Side-chain choices in a minibinder for a PilZ domain-containing protein

The starting design is a 64-residue minibinder that lays two helices across the strands of a PilZ domain-containing protein from Betaproteobacteria. All structures and outcomes here are computed predictions, and none comes from an experiment.

Target sequence: MRERRRNHRFNLQGKVLLELGGQRFEFPAADISVSGVGVMLDVAVLGAKPSGAVGICTIESPDLACPVEAYVSVMRIRRVGHQHLVGLRFESISDEQLQVIQAYESLLRARSAKRAAGPVSST

Starting binder: MIKYSPEQLLKQIKMLEDYLKNSKKNAKRAKEDGFTEEEIKEREEFGKAQLKEAIKQLEERLKQ

Computed backbone of the complex, before any changes:
Amino acid sequence: MRERRRNHRFNLQGKVLLELGGQRFEFPAADISVSGVGVMLDVAVLGAKPSGAVGICTIESPDLACPVEAYVSVMRIRRVGHQHLVGLRFESISDEQLQVIQAYESLLRARSAKRAAGPVSST
Amino acid sequence: MIKYSPEQLLKQIKMLEDYLKNSKKNAKRAKEDGFTEEEIKEREEFGKAQLKEAIKQLEERLKQ
């Protein structure tokens, strides 16, 4: 049981609008959790030293009840094929917007539990 | 030159104010993540600049 790690990332279809250093970018979303959002990008687009940069992030997805706006930092960068998976950590996000993410996570957890509990063998 | 609606600007102001209120926690968290003291100071100064700009933009929008 992995109960102490509650930041599991869930796949997300949508886009992330990111404002860093007065520039505005739009990237495909990759995943989301209550602690952050992942995006796929060519890291050269962010310029020099993107790690640690902070900025305003808007997450738009048909799977979210409304857009999520947060202040984020650029955390980790991992190569995936020809692009990079960049983690954006929420440095400031309202409880209302966290509830939007939590509702999505609850829906996905319910779907996953339904698949796992189809043949209920425990009792 | 980025144009936000007044509603978006209010959310950004609140979000930035909350971030800046937690400067001690932000610095501690950034140290744990391996950022230098100079990088931590730069992040705080950038947040202050963004807050000032958001307030300025909101005031400009409300003059109309």

On the binder's first helix, M15, L16 and Y19 gather around target Y71, while R29 and D33 form salt bridges with target E91 and R89, respectively. On the second, R43 and F46 rest against target V54, and Q50 hydrogen-bonds to target Y71. Each round mutates the best binder so far, called the reference, and is judged against it.

How does binding shift, if at all, with Y19R? It is predicted to shift sharply downward. The tyrosine lies against target Y71 and E91, whereas the arginine variant cannot be placed reliably. Any attraction to E91 apparently fails to make a flexible, charged chain a substitute for the ring.

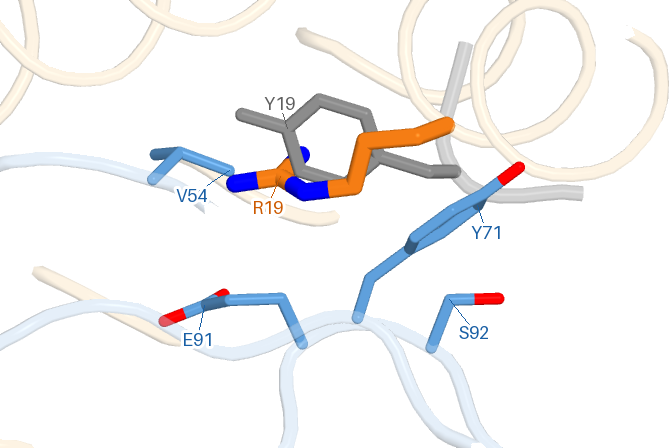
Y19R is shown with the old side chain in gray, the new one in orange, and target V54, Y71, E91 and S92 in blue. Each close-up shows one of several predicted models, with close polar atoms joined by dashes; some don't hold up in repeat predictions, and the text doesn't count them.

What verdict does I2V earn? Unfavourable; predicted binding goes down. In the binder's opening loop, I2 touches target R24, and with valine the binding position becomes uncertain. Being a carbon shorter, valine may reach that arginine less well.

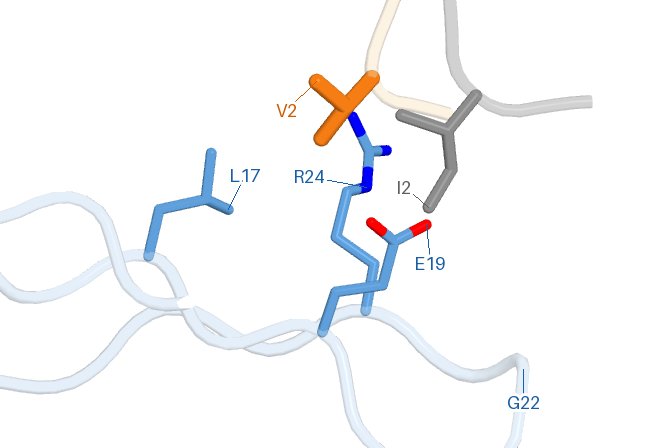
I2V is shown near target L17, E19, G22 and R24.

Do Q8T, K11Q and R29Y together make a stronger binder or a weaker one? A much weaker one, by prediction, with no dependable placement. On the first helix, Q8 and K11 only graze target E69, while R29 pairs with target E91. Losing that salt bridge could matter, but this round cannot separate the mutations.

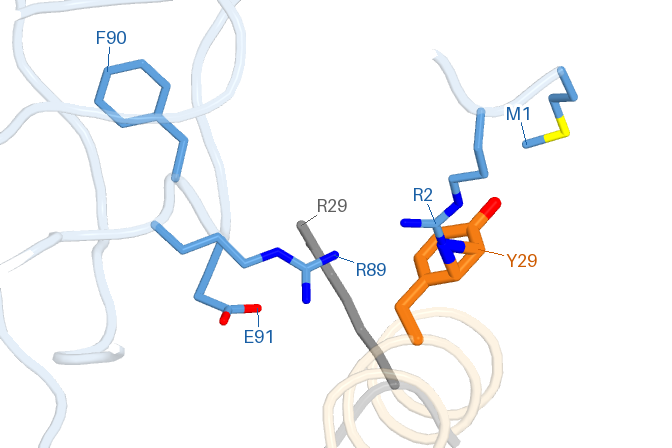
R29Y is shown with target R2, R89, F90 and E91.

Is it true that R43I leaves binding unaffected? No, binding is predicted to rise, and this variant becomes the reference. The second-helix arginine bridges to target E91 but also sits near the like charge of target R89. Isoleucine instead nestles against target A53, Y71, S73 and E91, with a backbone hydrogen bond to Y71. Binder F35 moves from target G52 to M75 and R89, and binder Q50 loses its hold on target Y71. Closer packing and less repulsion plausibly outweigh the lost salt bridge.

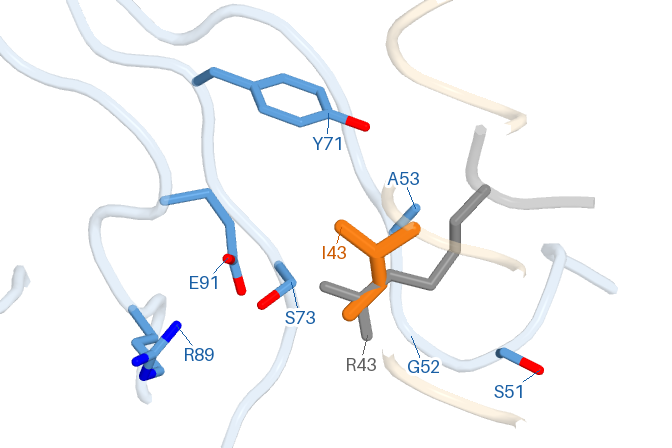
R43I is shown among target A53, Y71, S73, R89 and E91.

What is the binding outcome of F46R? A large predicted reduction. In the new reference, this second-helix ring covers target A53 and Y71, and with arginine no convincing complex emerges. A long, charged side chain may be costly to bury on that largely nonpolar patch.

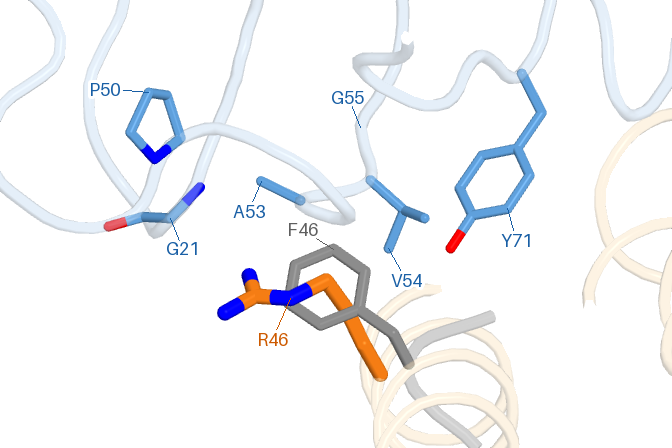
F46R is shown beside target A53, V54, G55 and Y71.

Which way, if any, does binding move with Q12Y, Y19H and F46R? Steeply downward in the prediction, leaving the binder's position unresolved. The original residues meet target I56 (through Q12), Y71, E91 and S92 (through Y19), and A53 and Y71 (through F46). F46R alone is already damaging, so little can be concluded about its companions.

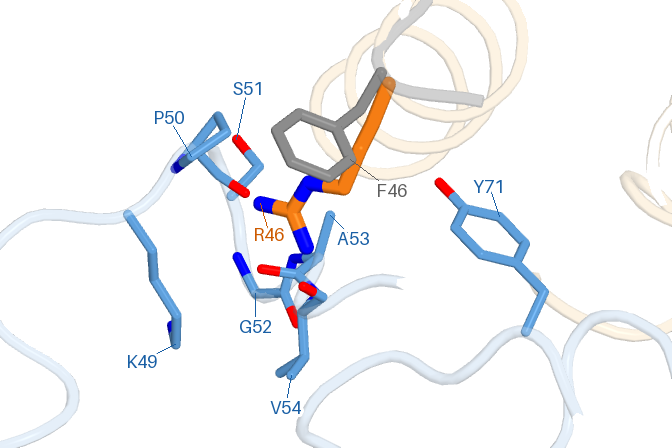
F46R, overlaid on the reference pose, is shown with target G52, A53, V54 and Y71.

How should K3S, L16I and D33N be judged together? Strongly unfavourable; predicted binding falls and the fit becomes uncertain. Binder K3, in the opening loop, has no lasting partner, but L16 leans on target I56 and Y71, and D33 pairs with target R89. Asparagine lacks the charge for that bridge, and isoleucine suits a helix less well than leucine. Either could contribute.

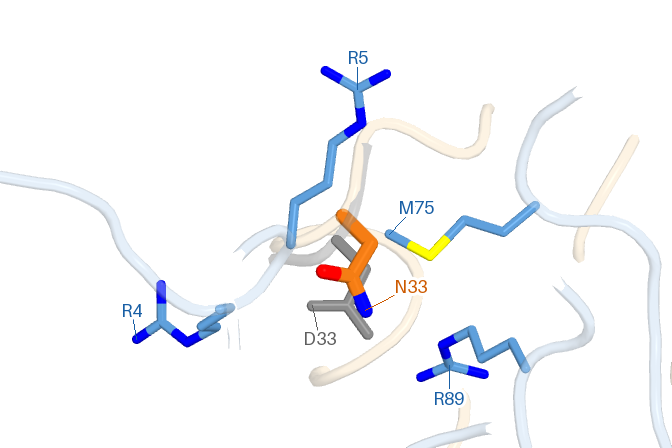
D33N, overlaid on the reference pose, is shown with target R4, R5, M75 and R89.

Is the variant with M1T, Q12I and Q50T stronger or weaker than the reference? It is modelled as far weaker, with no trustworthy arrangement on the target. Binder M1 brushes target G22, Q12 rests on target I56, and Q50 skims the surface around target Y71. Shorter, branched residues in both helices might cost reach or stability, but the contacts single out no cause.

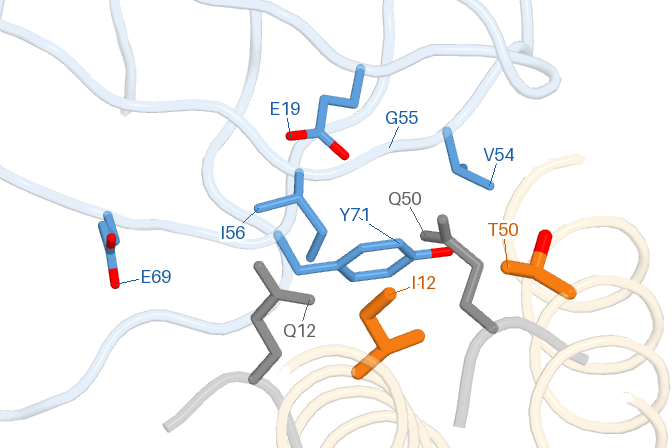
Q12I and Q50T are shown with target E19, I56, E69 and Y71.

Would L16A, F46N and Q50H leave binding as it is? No, predicted binding rises greatly, and all three join R43I in the reference. On the first helix, A16 keeps the contact with target Y71 but no longer reaches I56. On the second, N46 trades the ring's packing against target A53 and Y71 for a hydrogen bond to the target's G52 backbone and contact with V54. H50 settles against target V54 and Y71 and hydrogen-bonds to Y71, where glutamine had only a glancing touch.

Elsewhere, binder Y4 gains a hydrogen bond to the backbone of target Q23, while binder M15 loses its backbone bond to target S92. Smaller side chains may let the helices seat so that polar groups find partners, though the credit belongs to the set.

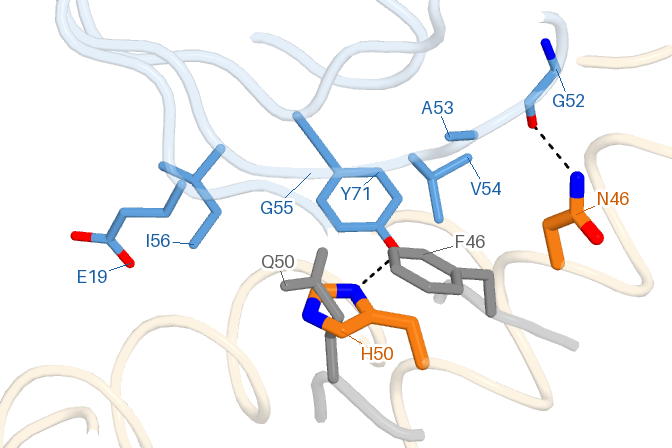
F46N and Q50H are shown with target G52, A53, V54 and Y71.

What does A30Y do to binding? It brings a large computed reduction. This first-helix alanine just reaches target R89, and the tyrosine variant finds no reliable seat. There is probably too little room for a ring.

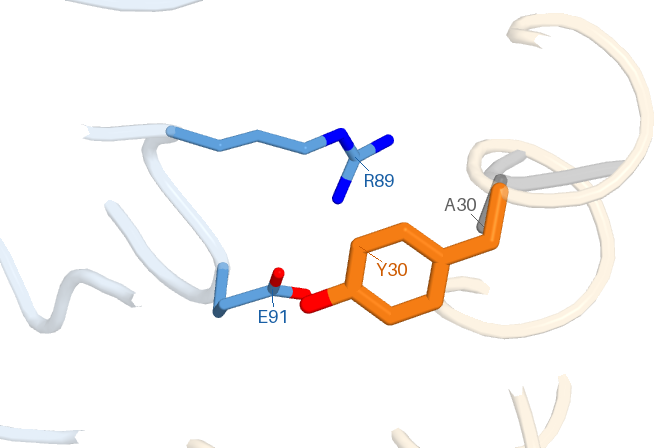
A30Y, overlaid on the reference pose, is shown with target R89 and E91.

Does binding shift with Q12Y alone? It is expected to shift far downward. Like glutamine, tyrosine at this first-helix site hydrogen-bonds to target E19 and lies against I56, so the local contacts do not explain the drop. Binder Y4 loses its bond to target Q23 and binder I43 leaves target G52, hinting that the bulk disturbs the wider fit.

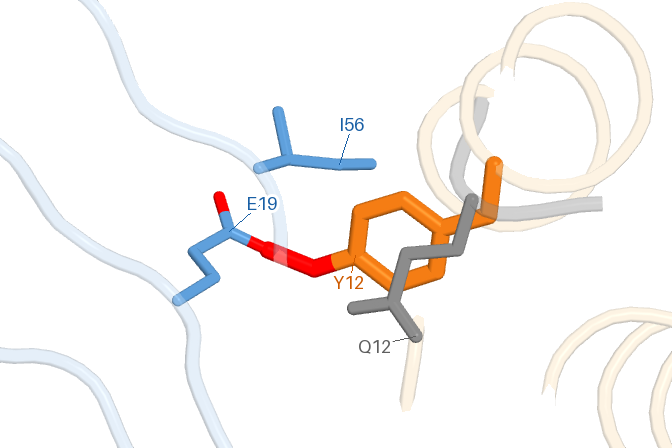
Q12Y is shown beside target E19 and I56.

What is the verdict on Y19S? Unfavourable; modelled binding goes down. Serine still touches target Y71 and E91 but loses S92. The hydrogen bonds from binder Y4 to target Q23 and from binder Q12 to target E19 also disappear, suggesting that the ring helps position the first helix.

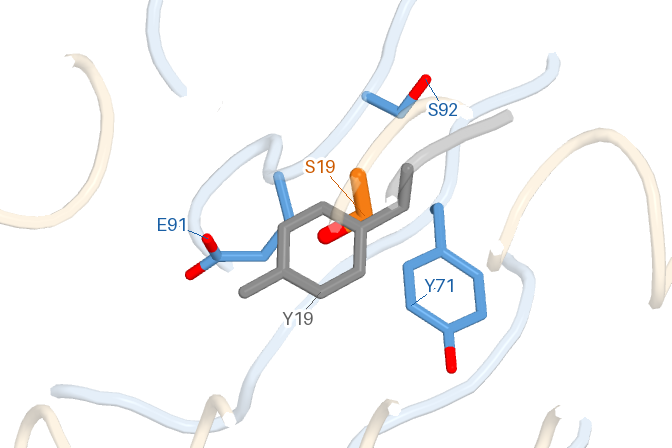
Y19S is shown with target Y71, E91 and S92.

Which describes Y19G, a stronger binder or a weaker one? A weaker one, as modelled. Glycine scarcely reaches target E91 and S92 and gives up Y71. The same hydrogen bonds vanish as with serine, and new ones, from binder M15 to target S92 and binder N26 to target E91, apparently do not make up for the missing ring.

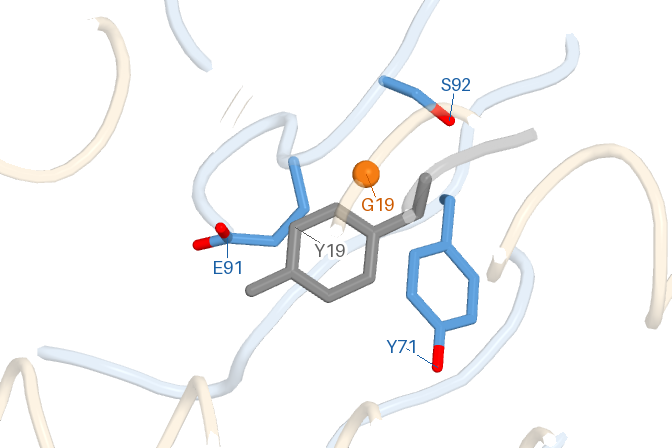
Y19G is shown with target Y71, E91 and S92.

Is binding indifferent to A30L? No, it is predicted to drop sharply. Replacing the alanine beside target R89 again leaves the complex poorly defined. Since leucine and tyrosine fare alike, size is the likely problem, whether against the target or within the binder.

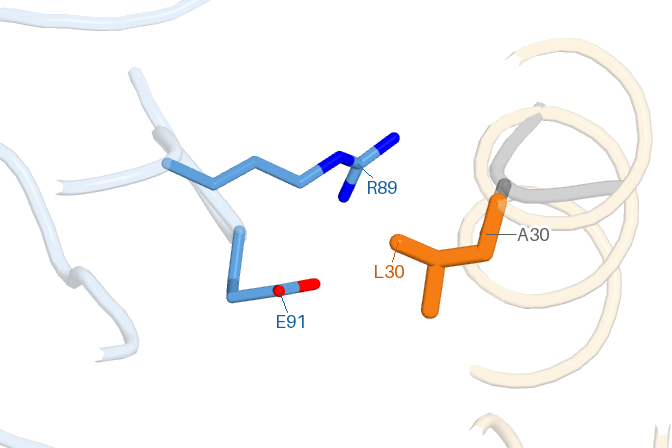
A30L, overlaid on the reference pose, is shown with target R89 and E91.

What comes of E32N? No meaningful shift in predicted binding, so the reference stays. The first-helix glutamate has no consistent target partner. In the variant, binder N32 and D33 make backbone hydrogen bonds with target R5, but these peripheral contacts seem to add little.

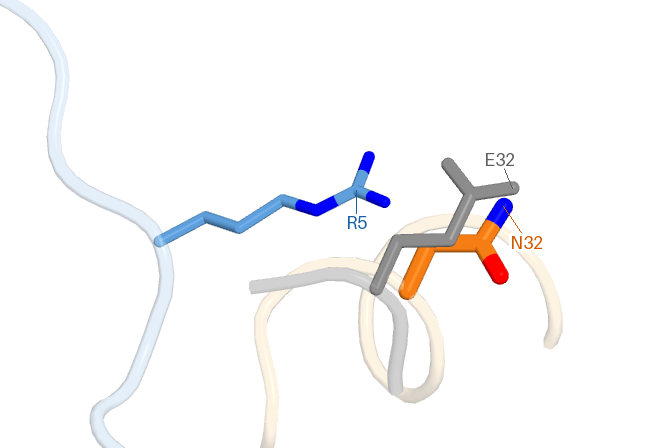
E32N is shown beside target R5.

How does binding move, if at all, with K31R? It stays about level in the prediction, and the mutation is not kept. Neither side chain engages the target steadily from this first-helix position, and the positive charge is preserved.

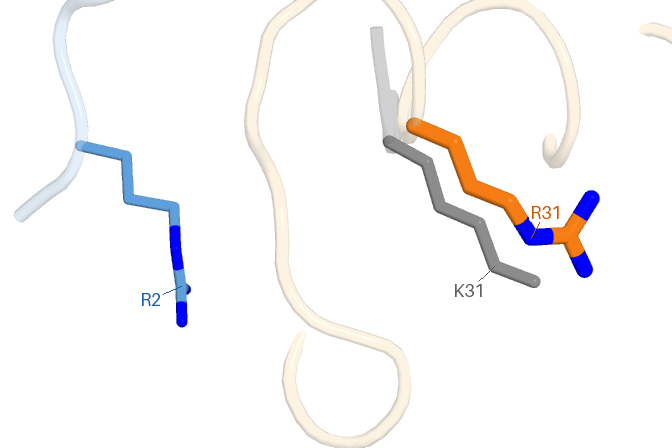
K31R is shown with target R2.

The best design overall carries L16A, R43I, F46N and Q50H. It is predicted to bind far better than the start, with a confidently modelled interface.

Final binder: MIKYSPEQLLKQIKMAEDYLKNSKKNAKRAKEDGFTEEEIKEIEENGKAHLKEAIKQLEERLKQ

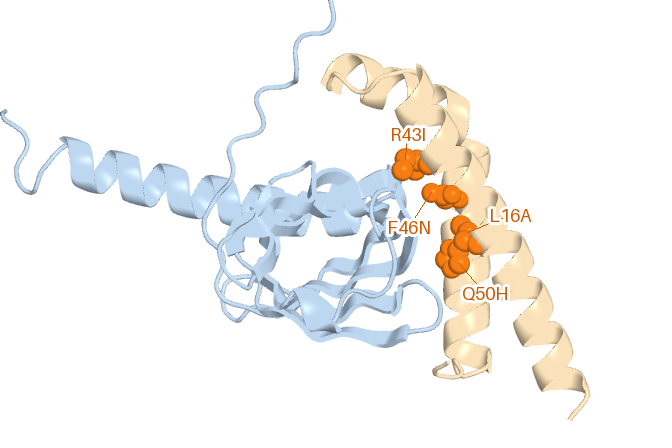
The final complex is shown with the target in pale blue, the binder in pale orange, and the side chains that differ from the start as orange spheres.

What does this target want from a binder? The predictions favour surrounding target Y71 with binder M15, a small A16, an aromatic Y19 and a hydrogen-bonding H50, while a short, polar N46 reaches the target's G52 backbone. A16, N46 and H50 are supported only as a group. At binder position 43, nonpolar isoleucine is preferred to arginine. Around this centre, the best design keeps binder Q12 bonded to target E19, binder D33 paired with target R89, and binder I2 and Y4 along target G22 to R24.

In the binder, the predictions argue against bulk at position 30, tyrosine at 12, arginine at 19 or 46, and trimming I2 or Y19. The substitutions tried at 31 and 32 offer no expected gain.